Interviewer: The target is a bacterial anti-sigma factor antagonist: MVTNILYLMKRHEDVIDYDALIIRVMAADVMVMSNASAIWIFMRTMIQGGAKKIVVDLHGLEYIDSSGINVLIESAKLIRQYKGDIVLLNVPERILTLFKPINLNRFINIFNTEDEVINFFKLI

The starting minibinder is: MEEELKKKRKETVTKLVKKFSKVFKEELKEYKKENGNPKNDPENIVVKMFLELIVELEESAKKKQ

Designer: All structures and binding effects here are computed, so experiments might show something different.

Interviewer: Does binding survive F20→M/F24→M/M49→D/L53→V intact?

Designer: No, it is predicted to weaken, so the starting design remains our reference. The model cannot place this variant reliably. Binder M49 originally lies against target A38, I39 and F42, and aspartate may put a charge on that greasy patch, though any of these edits could contribute.

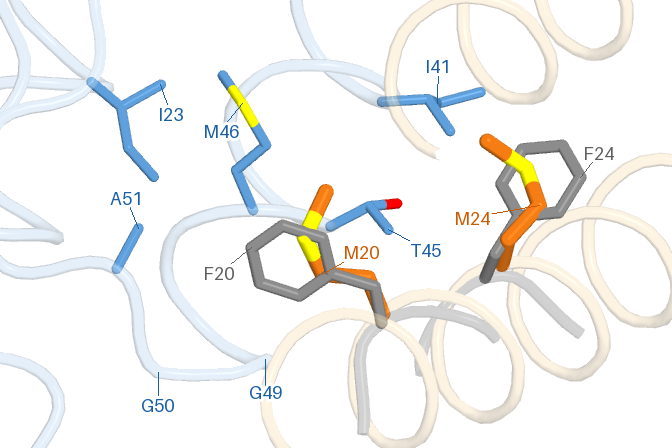
F20→M/F24→M near target I23, T45 and M46, with old side chains gray, new ones orange and target residues blue. Here and below, any dashes link polar atoms that lie close in one sampled model; the text counts only contacts that most of the models share.

Interviewer: Would you expect T12→V/E27→N to loosen this binder's hold?

Designer: No, the predicted hold tightens, and this becomes the reference. Valine gives up a hydrogen bond to the target's I16 backbone and rests against D17 and Y18. Asparagine trades a salt bridge with target R44 for hydrogen bonds to T45 and Q48. The binder shifts, and its E30 takes over the bridge. Neither edit can be credited alone.

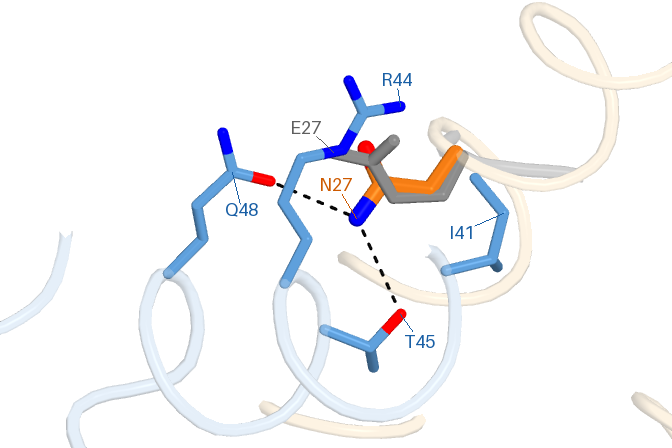
E27→N beside target R44, T45 and Q48.

Interviewer: Does the L57→G variant bind less well than the reference?

Designer: Yes, far less well in the prediction, with no dependable pose. Glycine removes the side chain touching target I5, and its flexibility probably destabilizes the binder's second helix.

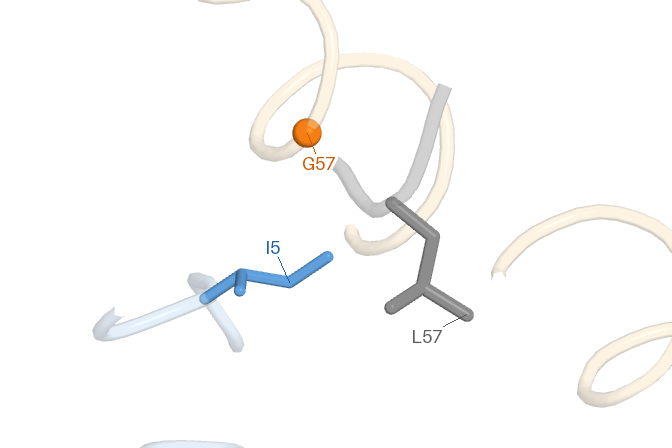
L57→G near target I5, overlaid on the earlier pose.

Interviewer: What does F20→Y do to complex formation?

Designer: It is predicted to be strongly disfavored, and the placement becomes uncertain. The phenylalanine sits against target I23, M46 and G49. That nonpolar site probably lacks room or a partner for an added hydroxyl.

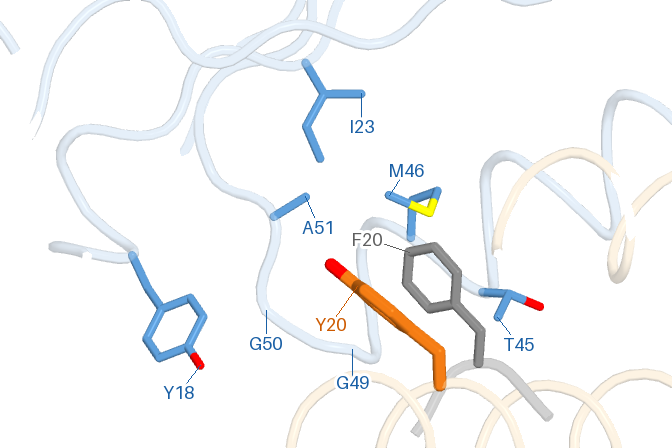
F20→Y among target I23, M46 and G49.

Interviewer: Does binding survive E30→S intact?

Designer: No, modelled binding weakens. Serine is short and neutral and only grazes target R44, so the lost salt bridge is the likely cost.

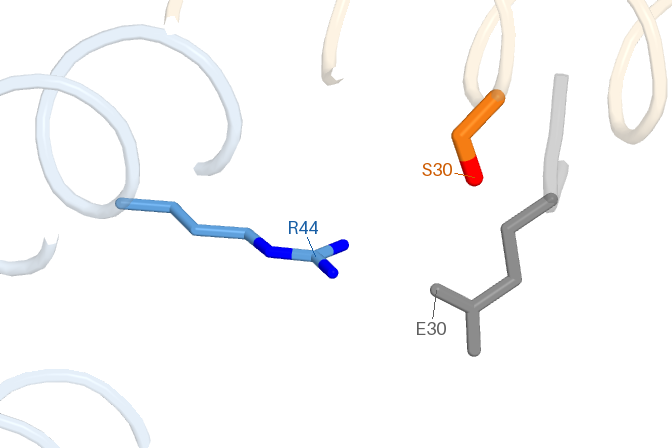
E30→S beside target R44.

Interviewer: Would you expect R9→M/Y31→V/N35→L/E52→Q to loosen the hold?

Designer: Yes, the computed hold loosens greatly, and no convincing pose emerges. Binder R9 touches target I16, and Y31 covers target S37 and I41, while the other positions have little contact. Losing the ring may matter, but it isn't isolated.

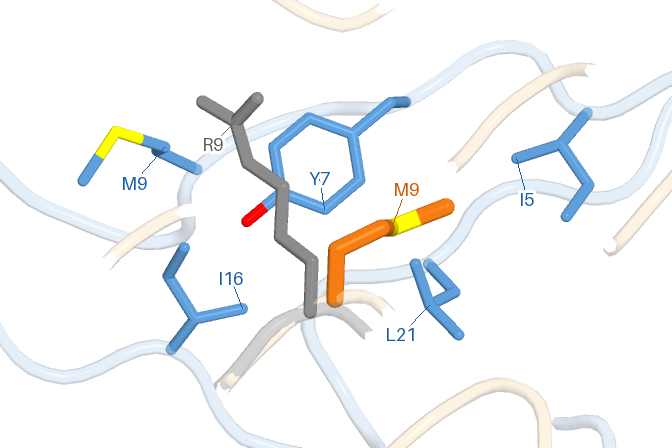
R9→M near target I16, overlaid on the earlier pose.

Interviewer: Does F20→M alone bind less well than the reference?

Designer: No, it is predicted to bind better and becomes the reference. Methionine keeps target M46 and G49 but leaves I23, while binder L16 gains target G50. A flexible nonpolar chain may fit here more easily than either ring. The first design's loss therefore probably reflects its other edits or its different background.

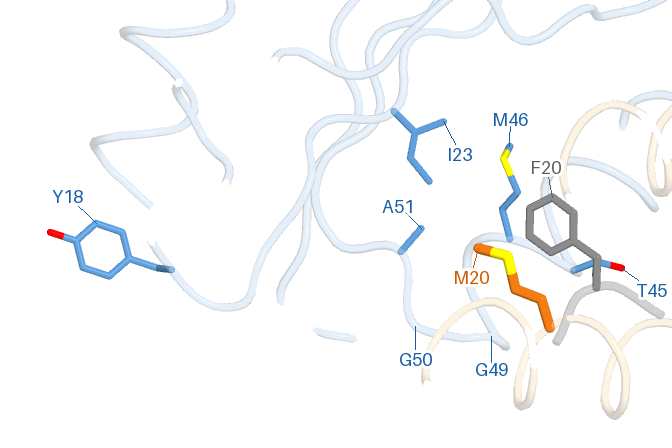
F20→M among target I23, M46, G49 and G50.

Interviewer: How does F24→S/M49→P affect complex formation?

Designer: The model strongly disfavors it. Serine scarcely reaches target T45, which the phenylalanine packed against. Proline keeps target F42 but loses L6, and may distort the binder's second helix.

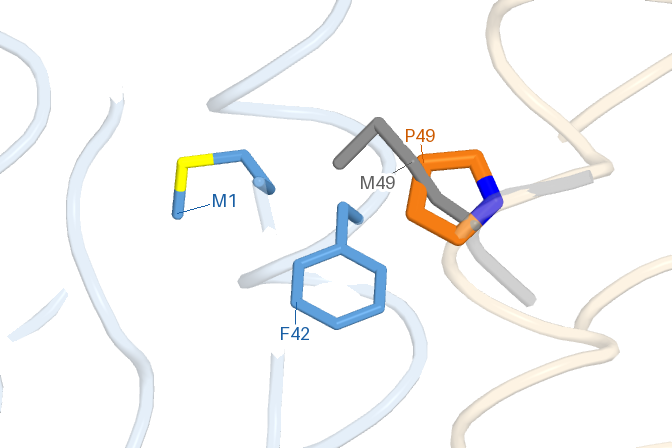
M49→P near target M1 and F42, with the old binder overlaid on the new pose.

Interviewer: Does binding survive E26→K/E43→V/S60→N/K64→P intact?

Designer: No, predicted binding weakens. None of these positions holds a steady contact beforehand, and afterward N60 merely brushes target L21. The contacts don't explain the loss.

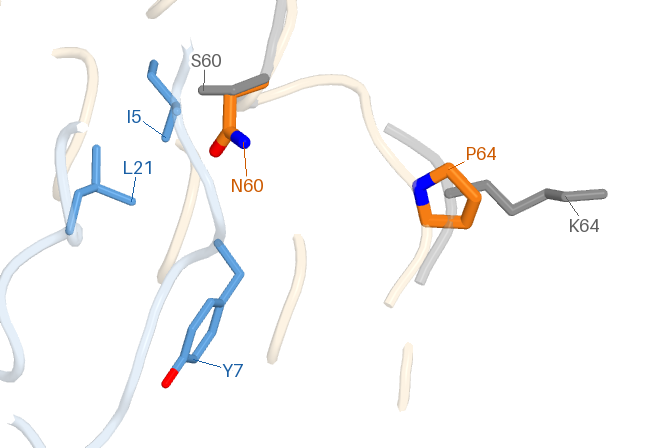
S60→N/K64→P near target I5, Y7 and L21, with the old binder overlaid on the new pose.

Interviewer: Would you expect L5→F/I45→S to loosen the hold?

Designer: No, the predicted hold is about the same, and the reference stays. Phenylalanine adds contact with target R11 without evident benefit, while binder position 45 has no lasting contact either way.

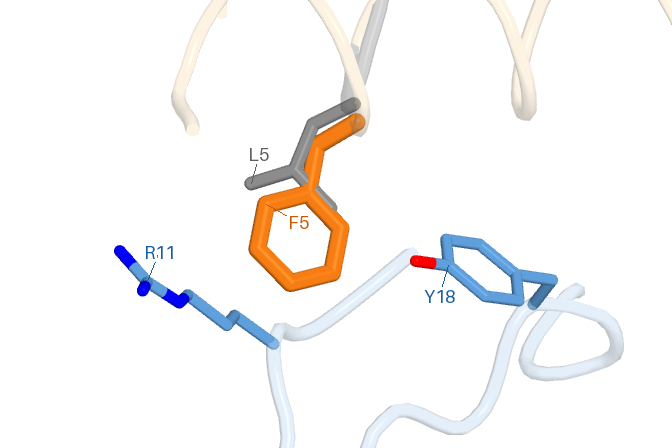
L5→F near target R11 and Y18, with the old binder overlaid on the new pose.

Interviewer: Does the S60→D variant bind less well than the reference?

Designer: Yes, less well in the model. Serine has no steady partner, whereas aspartate meets target I5. A charge against a nonpolar side chain may be costly in this pose.

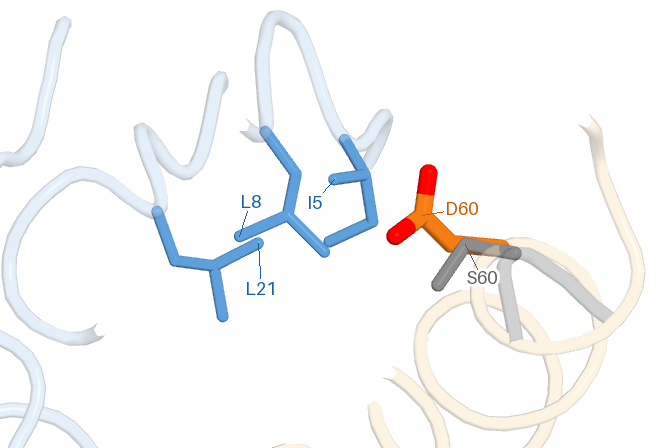
S60→D near target I5, L8 and L21, with the old binder overlaid on the new pose.

Interviewer: What do you predict for complex formation with N27→H/Y31→N/M49→F/L57→Q?

Designer: It should be heavily disfavored, and no pose is trustworthy. The edits replace the asparagine bonded to target T45 and Q48, remove the ring on I41, stiffen the side chain against F42 and make position 57 polar. Their effects can't be separated.

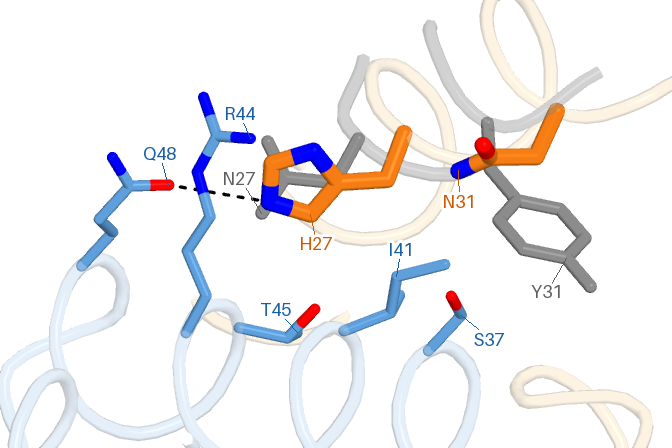
N27→H/Y31→N beside target S37, I41, T45 and Q48.

Interviewer: Does binding survive L5→S/E56→D intact?

Designer: No, it is expected to weaken. Binder position 5 has no stable contact before or after, and the shorter acid at 56 touches target I5 instead of L8. Both new residues favor helices less, which may contribute.

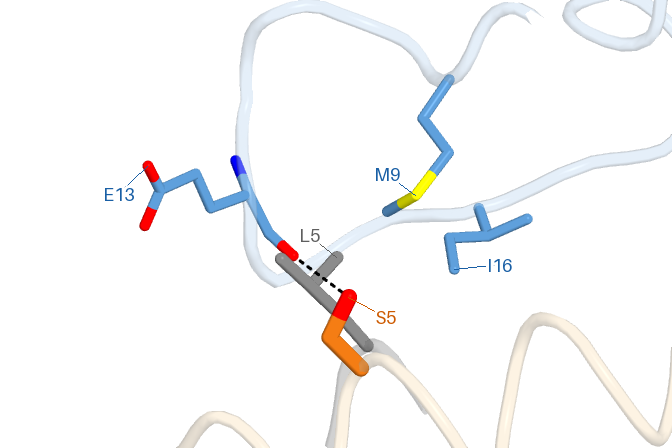
L5→S near target M9, E13 and I16, with the old binder overlaid on the new pose.

Interviewer: Would you expect F24→L/E30→K/Y31→F/S60→D to loosen the hold?

Designer: No, the modelled hold tightens, and this is the new reference. L24 keeps target T45, F31 keeps S37 and I41, and D60 now meets M9. Binder L28 and P42 gain target I41 and A38, respectively. That broader packing may outweigh putting positive K30 beside target R44. Since S60→D alone lowers predicted binding, these edits shouldn't all be assumed helpful.

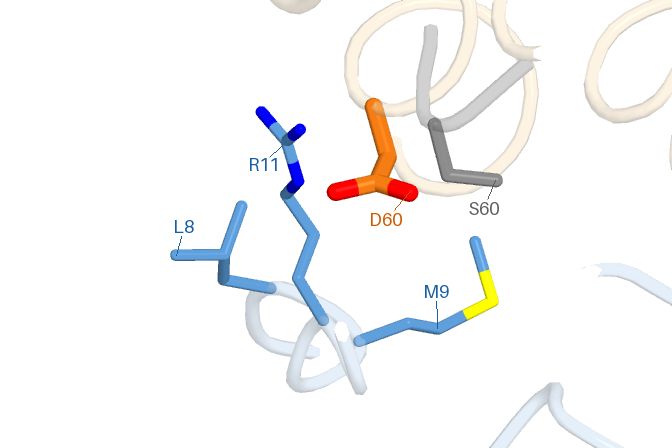
S60→D near target L8, M9 and R11.

Interviewer: Does L16→K/L24→S/E52→D/K63→R bind less well than the reference?

Designer: Yes, predicted binding drops sharply, and the model finds no reliable placement. The leucines rest on target G50 and T45, while the other positions have no steady partners. Making both leucines polar is the plausible cause.

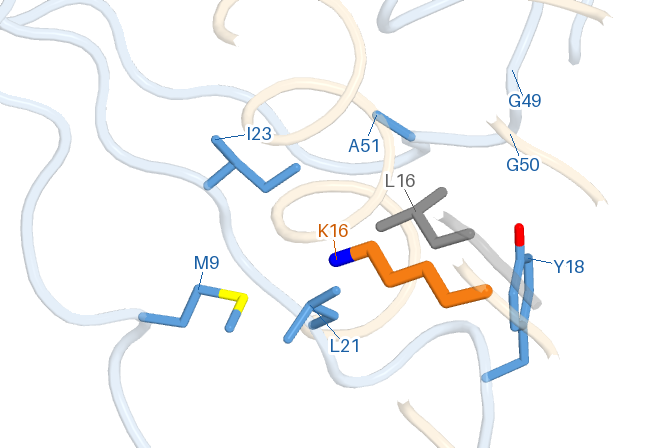
L16→K near target Y18, G49 and G50, overlaid on the earlier pose.

Interviewer: How does complex formation respond to E43→P?

Designer: It is predicted to be disfavored. Neither residue steadily touches the target, yet binder L28 loses target I41 and F31 loses S37. Proline may reshape the start of the second helix and displace nearby packing.

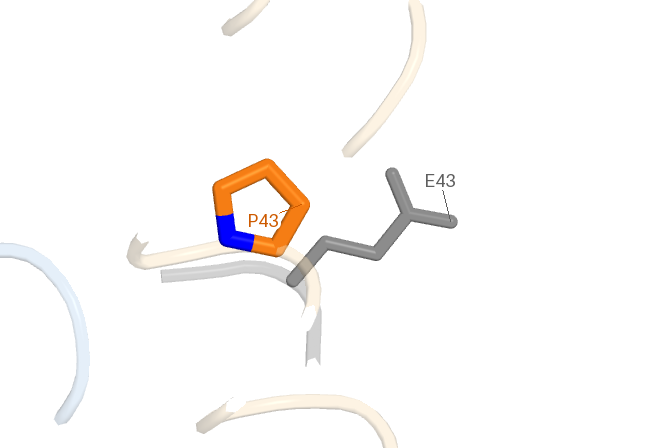
E43→P, with no target residue close enough to draw.

Interviewer: Does binding survive K15→R/K19→E/N27→F/K30→E intact?

Designer: No, it weakens severely in the prediction, leaving the pose unresolved. Phenylalanine cannot make N27's hydrogen bonds to target T45 and Q48, and the residue against target G49 reverses charge. Restoring an acid at 30 doesn't rescue the combination.

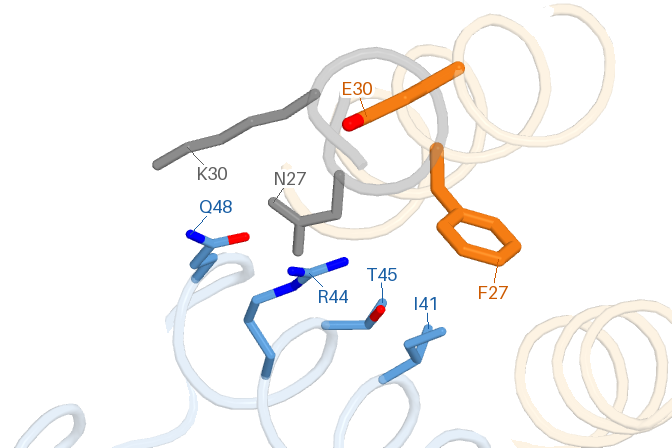
N27→F/K30→E beside target R44, T45 and Q48.

Interviewer: Would you expect L5→Y/K8→Q/F31→G/P42→F to loosen the hold?

Designer: Yes, the predicted hold loosens considerably. Glycine abandons target S37 and I41, binder L28 also loses I41, and Q8 only skims target V15 and I16. The new rings reach further, Y5 to target K10 and F42 to target S37, but apparently cannot compensate.

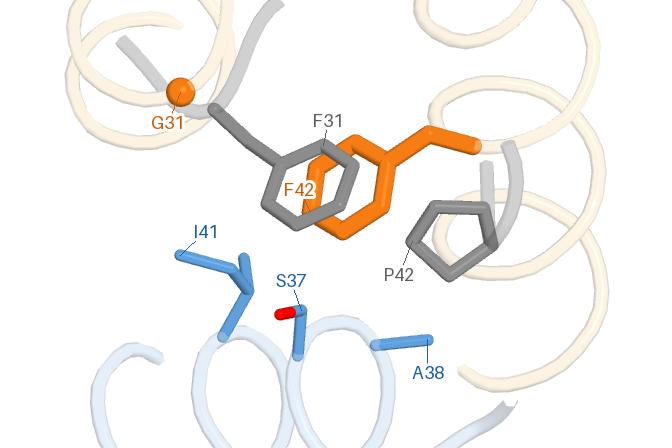
P42→F/F31→G beside target S37, A38 and I41.

Interviewer: Which design is best overall?

Designer: The one carrying T12→V/F20→M/F24→L/E27→N/E30→K/Y31→F/S60→D, with a confidently modelled interface and far better predicted binding than the start.

Its sequence is: MEEELKKKRKEVVTKLVKKMSKVLKENLKKFKKENGNPKNDPENIVVKMFLELIVELEEDAKKKQ

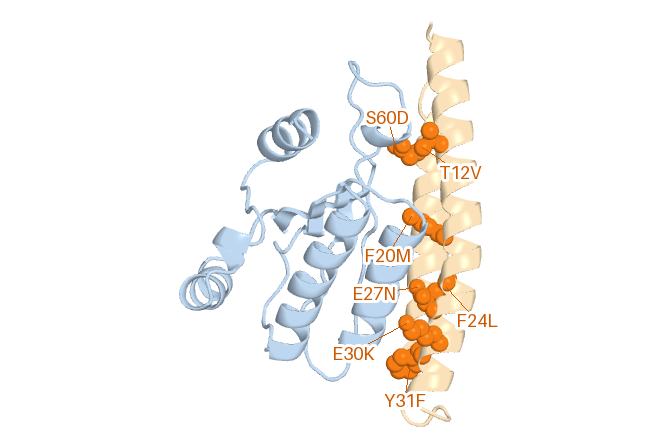
The final complex, with the target pale blue, the binder pale orange and side chains changed from the start as orange spheres.

Interviewer: What does this target want from a binder?

Designer: The predictions favor nonpolar coverage of the target helix from S37 to G49. Binder L28, F31, P42 and V46 gather around target I41, while M49, F50 and L53 cover target F42. Binder V23 and L24 rest on target T45, and V12 and L16 extend the packing to Y18 and G50.

Against target M46 and G49, position 20 does best with methionine and poorly with tyrosine. Asparagine at 27 supplies hydrogen bonds to target T45 and Q48, though its benefit is never isolated. Glutamate at 30 beats serine, yet the salt bridge is dispensable in the best design.

The predictions argue against glycine at 57, proline at 43 and, less certainly, small or polar replacements at 16, 24, 31 and 49.